# A minibinder against a Robinsoniella methyltransferase

The binder covers a mostly helical surface of methylphosphotriester-DNA--protein-cysteine S-methyltransferase from Robinsoniella, where aromatic and aliphatic side chains lie among charged and polar ones. The binder has 93 residues and makes most of its contacts through its second helix. Every structure here, and every gain, loss or tie in binding, is computed rather than measured.

Target sequence: MLEGLVQDTGLSSPGNSDIAATVEYLQMHYQEAVSIDALLEKVHFSKFHFIRLFKKQVGTTPYSYLTGYRISQSKRLLCTTHDSISDIANQVGFTGESNFIHQFKSIVGETPAAYRKNNWGF

Starting binder: MVRDNLKQLKKLQKQFAAANSRAQLRVLLEQFKEVSLLLEMLIEMLDGKIGGLAEAGKTKSPAYKAYVKTKKKVKKAKKQADAAVAEIKRLLA

Each candidate is made from, and compared with, the working design, meaning the best one so far. Mutations always refer to the binder and carry forward only where stated.

## Charged and polar contacts along helix 2

Q: Binder Lys33 lies against target Arg52, despite their shared positive charge. Does p.Lys33His damage the interface?

A: Yes, binding is predicted to suffer. No reliable bound structure emerges, so the cause is uncertain. A short, rigid ring may be a poor substitute for lysine's flexible chain.

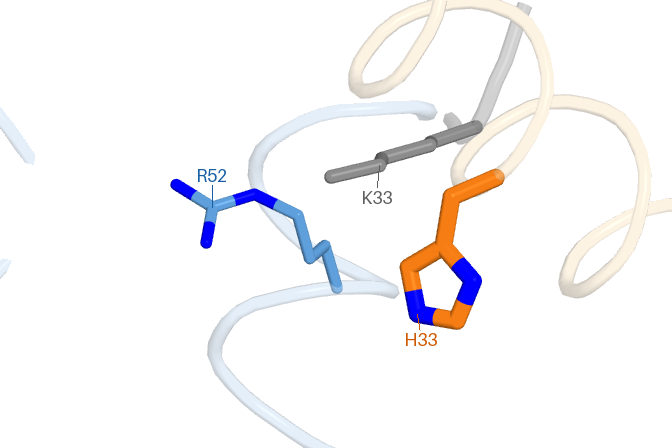
The p.Lys33His site beside target Arg52, with the old side chain gray, the new one orange and the target blue. Throughout, dashed lines are the polar contacts of just the one model drawn; the text goes by what most predictions agree on, which may be fewer bonds.

Q: Binder Glu44 hydrogen-bonds to target Thr61 and Ser64, and both it and binder Met45 rest on target Tyr63. What does p.Glu44Leu + p.Met45Val do to binding?

A: It greatly weakens predicted binding, and the binder's placement becomes uncertain. Leucine's side chain cannot form those hydrogen bonds and valine has less reach than methionine, so either mutation could be responsible.

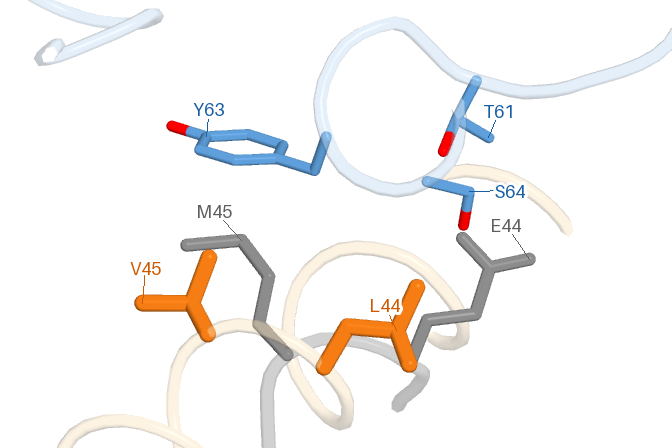
The p.Glu44Leu + p.Met45Val sites with target Thr61, Tyr63 and Ser64.

Q: Binder Glu30 forms a salt bridge with target Arg52, while binder Ala56 grazes target Ser98. What's p.Glu30Ile + p.Ala56Lys likely to do to binding?

A: It is expected to diminish it sharply. The new contacts cannot be assigned with confidence. Losing the salt bridge is a plausible cost, but the added lysine may also matter.

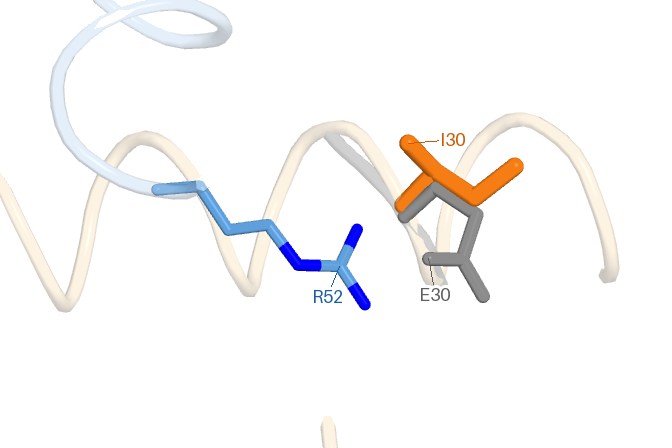
The p.Glu30Ile site near target Arg52, with the candidate overlaid on the working design's pose.

Q: Binder Glu55 touches target Ser98 and Ile101 and pairs with the charge of target Lys105. Will the target be bound less tightly after p.Glu55Thr?

A: Yes, less tightly, according to the prediction, which gives no dependable arrangement of the complex. Short, neutral threonine presumably cannot replace the attraction to Lys105.

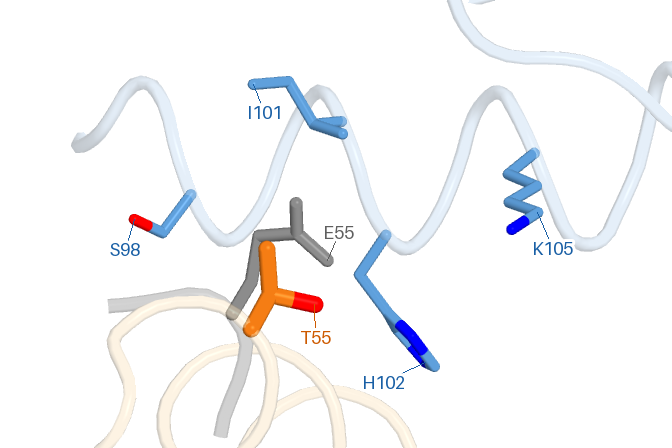
The p.Glu55Thr site with target Ser98, Ile101, His102 and Lys105.

Q: Suppose someone swapped in p.Glu55Tyr, replacing the same partner of target Lys105 with an aromatic residue. Would that be an upgrade for binding?

A: No, a large predicted downgrade, again without a trustworthy structure. Threonine and tyrosine differ widely in size but both lack negative charge, which suggests that charge matters here.

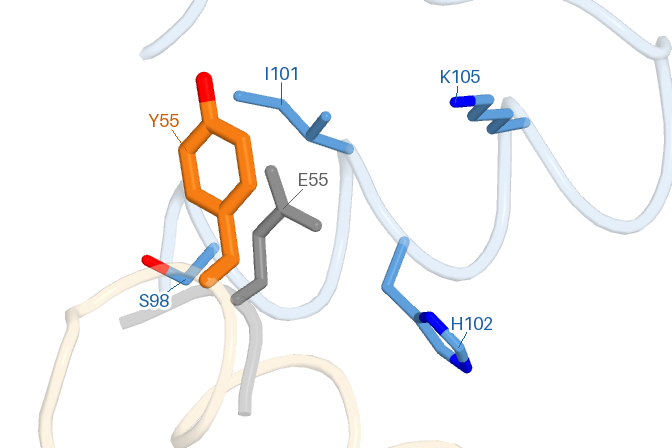
The p.Glu55Tyr site with target Ser98, Ile101, His102 and Lys105.

## The hydrophobic center and its borders

Q: On helix 2, binder Met41 nestles among target Ile36, Ile51, Thr61 and Tyr63, and binder Ala56 skims target Ser98. Does p.Met41Trp + p.Ala56Ser damage the interface?

A: Yes, modelled binding suffers badly, and no clear binding mode is found. Tryptophan may be too bulky for a space that flexible methionine fits, although its effect cannot be separated from the serine's.

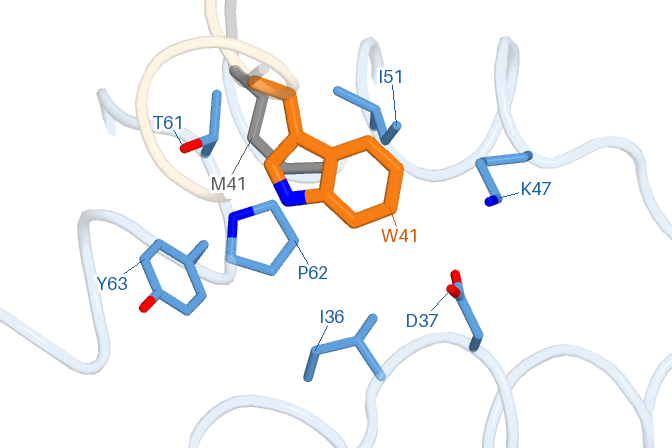
The p.Met41Trp site among target residues including Ile36, Ile51, Thr61 and Tyr63.

Q: Binder Leu38, on helix 2, sits against target Lys47, Phe48 and Ile51. What does p.Leu38Phe do to binding?

A: It strengthens predicted binding. Phenylalanine keeps those contacts and also reaches target Leu40, so the larger ring probably fills this nonpolar patch more fully. The mutation joins the working design.

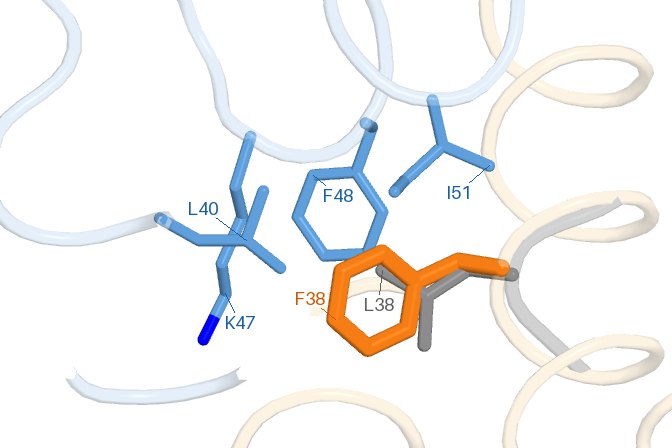
The p.Leu38Phe site with target Leu40, Lys47, Phe48 and Ile51.

Q: Binder Met45 leans on target Tyr63. What's p.Met45Gln likely to do to binding?

A: It is predicted to diminish it greatly, leaving the binder's position unresolved. Glutamine is about as long as methionine but ends in a polar amide, so the tyrosine ring may need a nonpolar neighbor here.

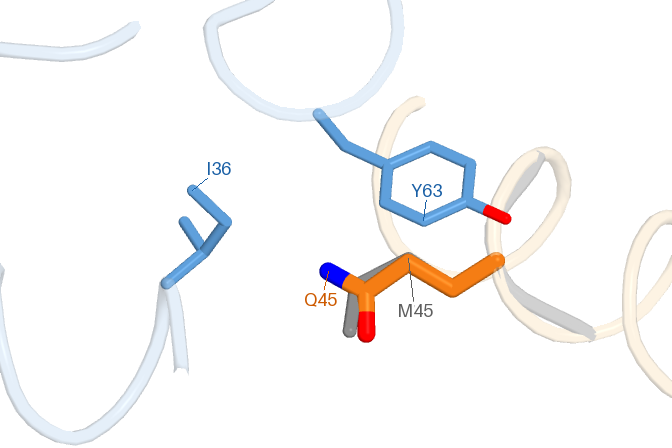
The p.Met45Gln site with target Ile36 and Tyr63.

Q: In the working design, helix 2 residue Glu34 contacts target Phe48, His49 and Arg52 and hydrogen-bonds to His49. Will the target be bound less tightly after p.Glu34Asp?

A: No, it is predicted to be bound more tightly. Aspartate keeps the Phe48 and His49 contacts, including the hydrogen bond, and trades packing against Arg52 for a salt bridge. The shorter chain may position its charge better. The working design takes on Asp34.

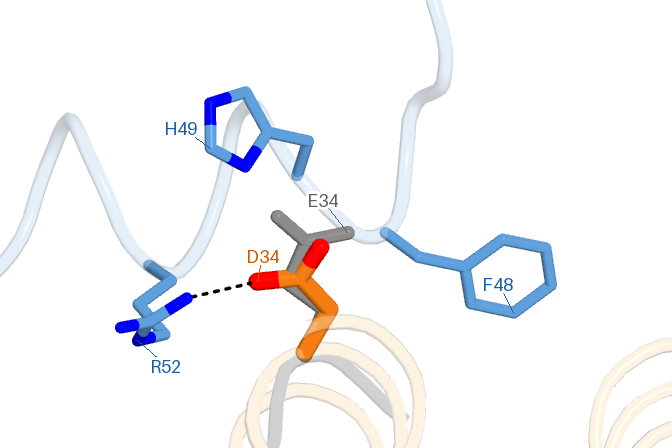
The p.Glu34Asp site with target Phe48, His49 and Arg52.

Q: Suppose someone swapped in p.Glu44Gln, where the binder's glutamate hydrogen-bonds to target Thr61 and Ser64 and touches Tyr63. Would that be an upgrade for binding?

A: No, a steep computed downgrade in this working design. Glutamine can also form hydrogen bonds, and without a reliable structure the loss is unexplained.

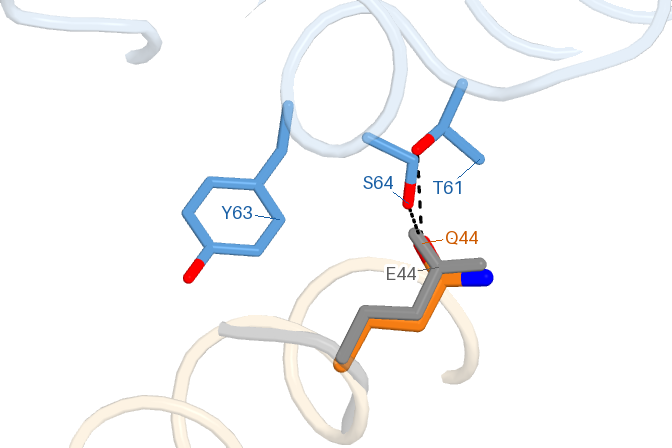
The p.Glu44Gln site with target Thr61, Tyr63 and Ser64.

## The rim of the interface

Q: Binder Lys33 still holds its positive charge against target Arg52. Does p.Lys33Glu damage the interface?

A: Yes, binding is expected to suffer. Glutamate keeps the contact and adds a salt bridge to Arg52, so the contacts do not explain the result. With binder Glu30 and Asp34 already near that arginine, another acid may concentrate too much negative charge, though that would not account for histidine's result.

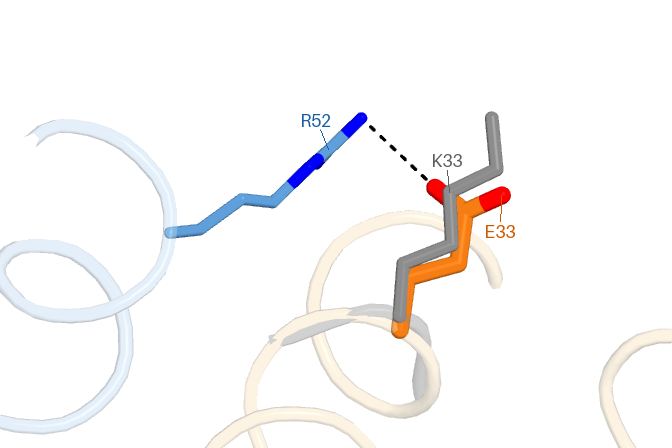
The p.Lys33Glu site beside target Arg52.

Q: Met1, in the loop at the binder's start, touches target Asp37. What does p.Met1Leu do to binding?

A: Nothing notable; predicted binding holds steady. Leucine makes the same contact, suggesting that either nonpolar chain serves. The working design keeps Met1.

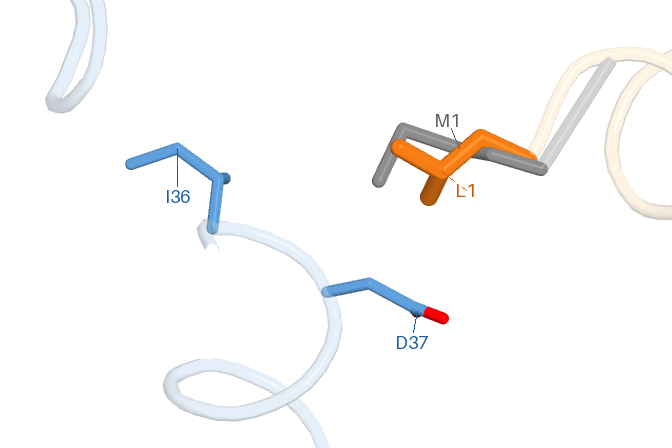
The p.Met1Leu site with target Ile36 and Asp37.

Q: Binder Gly52, on helix 2, only brushes target Ser98, Asn99 and His102. What's p.Gly52Gln likely to do to binding?

A: It is predicted to diminish it severely. No convincing complex is obtained, but the helix may pass too close to the target here to admit a long side chain.

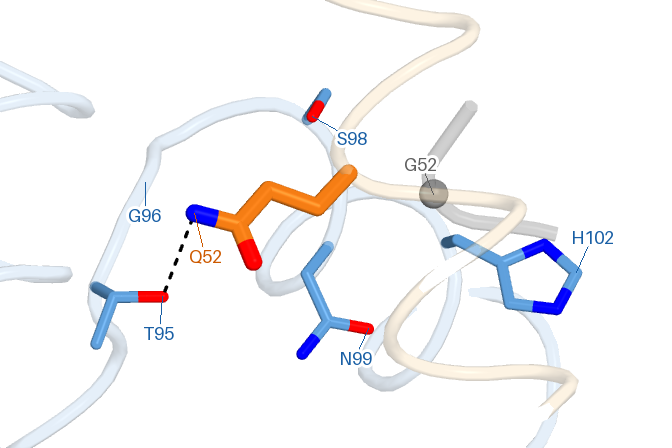
The p.Gly52Gln site with target residues including Ser98, Asn99 and His102.

## The contact faces of helices 1 and 2

Q: Binder Leu37, on helix 2, presses against target Ile51, Arg52 and Lys55. Will the target be bound less tightly after p.Leu37Val?

A: No, far more tightly in the prediction. Valine keeps the same partners, while binder Glu30 gains a backbone hydrogen bond with target Arg52, binder Glu40 packs against target Lys55, and binder Met41 reaches target Pro62. The smaller side chain may let the helix settle closer. Val37 is carried forward.

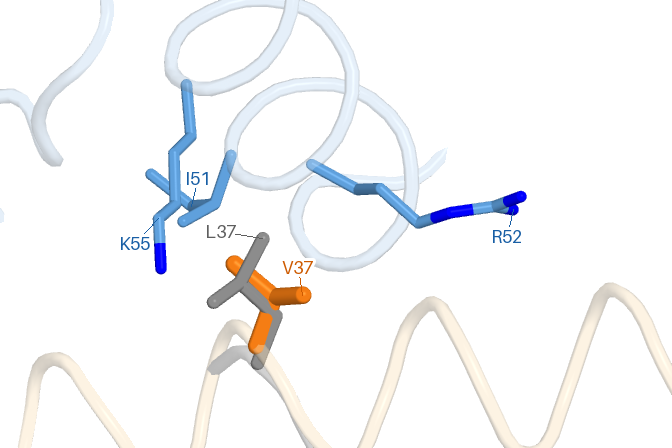
The p.Leu37Val site with target Ile51, Arg52 and Lys55.

Q: Binder Asn5, on helix 1, rests on target Phe48. Binder Glu44 hydrogen-bonds to target Thr61 and Ser64 and lies against Thr61 and Tyr63. Suppose someone swapped in p.Asn5Gly + p.Glu44Gln. Would that be an upgrade?

A: Yes, a predicted upgrade, and both mutations are kept. Gln44 retains the hydrogen bonds and the Tyr63 contact, while Gly5 scarcely meets Phe48. Binder Asp4 now touches target Lys47 and nears the like charge of target Asp37, and binder Phe38 loses target Leu40, Lys47 and Ile51.

These mixed changes do not clearly explain the gain. Since p.Glu44Gln alone fared much worse earlier, its effect may depend on Gly5, Val37 or both.

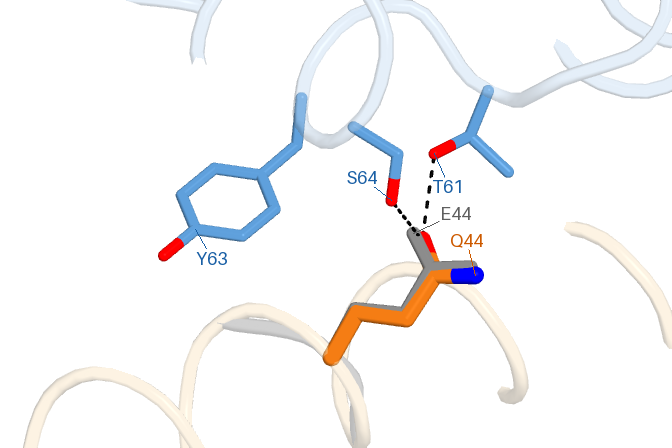
The p.Glu44Gln site in this pair, with target Thr61, Tyr63 and Ser64.

Q: Binder Met1 now contacts target Ile36 and Asp37, and binder Glu55 still touches target Ser98 and Ile101 and bridges to Lys105. Does p.Met1His + p.Glu55Ser damage the interface?

A: Yes, computed binding suffers heavily. His1 hydrogen-bonds to Asp37 but leaves Ile36, and Ser55 has only glancing contact with target Ser98 and His102. Binder Phe38 regains target Lys47, and binder Asp4 is no longer close to Asp37. The missing salt bridge fits the other losses at position 55, although His1 may contribute.

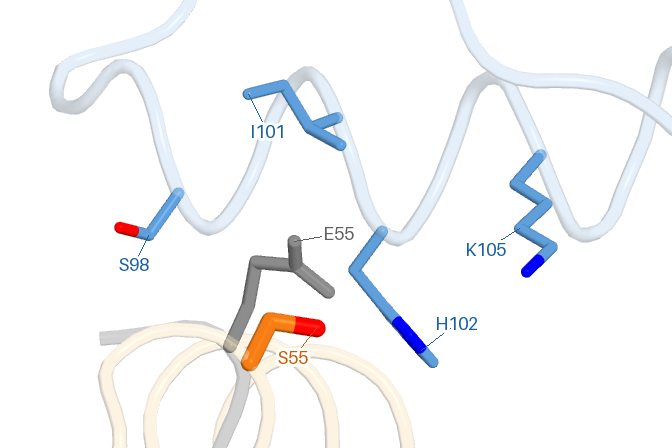
The p.Glu55Ser site with target Ser98, Ile101, His102 and Lys105.

Q: Binder Gly52 remains in faint contact with target Ser98, Asn99 and His102. What does p.Gly52Ser do to binding?

A: Nothing notable; modelled binding stays about level. Serine lies against Asn99 and hydrogen-bonds to its backbone. A small side chain apparently fits where glutamine may not, but the new bond brings no clear benefit, and Gly52 stays.

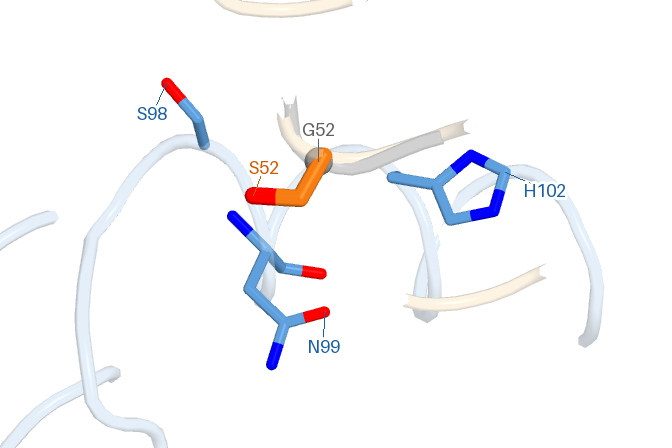
The p.Gly52Ser site with target Ser98, Asn99 and His102.

Q: Binder Phe38 now packs only against target Phe48. What's p.Phe38Glu likely to do to binding?

A: It is expected to diminish it greatly. Glutamate still touches Phe48, but the backbone hydrogen bond between binder Glu30 and target Arg52 disappears. Placing a charge against this nonpolar patch is probably costly, and Phe38 stays.

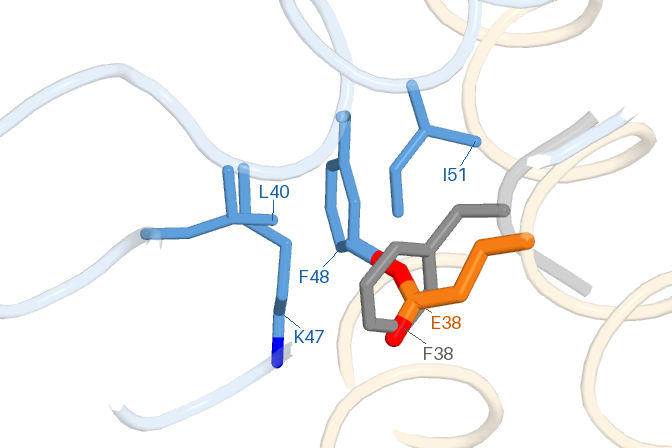
The p.Phe38Glu site with target Leu40, Lys47, Phe48 and Ile51.

## The whole interface

The best design of the series carries p.Asn5Gly + p.Glu34Asp + p.Leu37Val + p.Leu38Phe + p.Glu44Gln. Its predicted binding is far better than the starting binder's, and its interface is modelled with confidence.

Final sequence: MVRDGLKQLKKLQKQFAAANSRAQLRVLLEQFKDVSVFLEMLIQMLDGKIGGLAEAGKTKSPAYKAYVKTKKKVKKAKKQADAAVAEIKRLLA

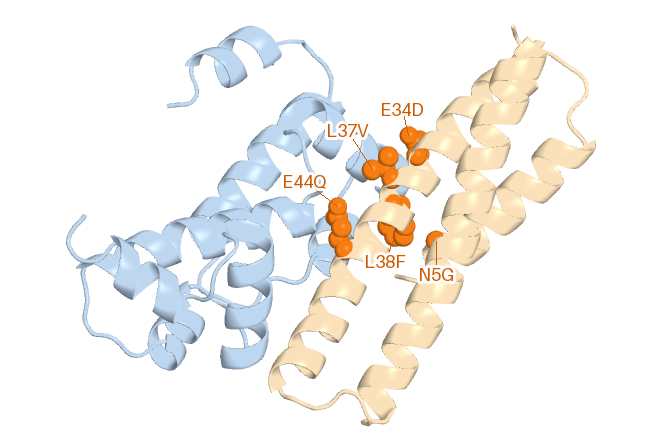
The final complex, with the target pale blue, the binder pale orange and side chains that differ from the start as orange spheres.

Against this target, the predictions favor a helix with a carefully sized nonpolar center: compact valine at binder position 37 against target Ile51, phenylalanine at 38 by target Phe48, and methionines at 41 and 45 on target Tyr63.

Around that center, they favor a short acid at binder position 34 for target His49 and Arg52, and glutamate at 55 for target Lys105. The best design also keeps salt bridges from binder Glu30 and Glu40 to target Arg52 and Lys55, respectively, though neither is tested alone. Binder position 44 appears to need a hydrogen-bonding side chain for target Thr61 and Ser64, with the choice of acid or amide depending on the rest of the binder.

The predictions disfavor a negative charge at binder position 38, a polar amide at 45, a long side chain at 52, removal of the acid at 55 and, less certainly, extra bulk at 41. They also prefer lysine at 33 to histidine or glutamate, even though glutamate offers an additional salt bridge.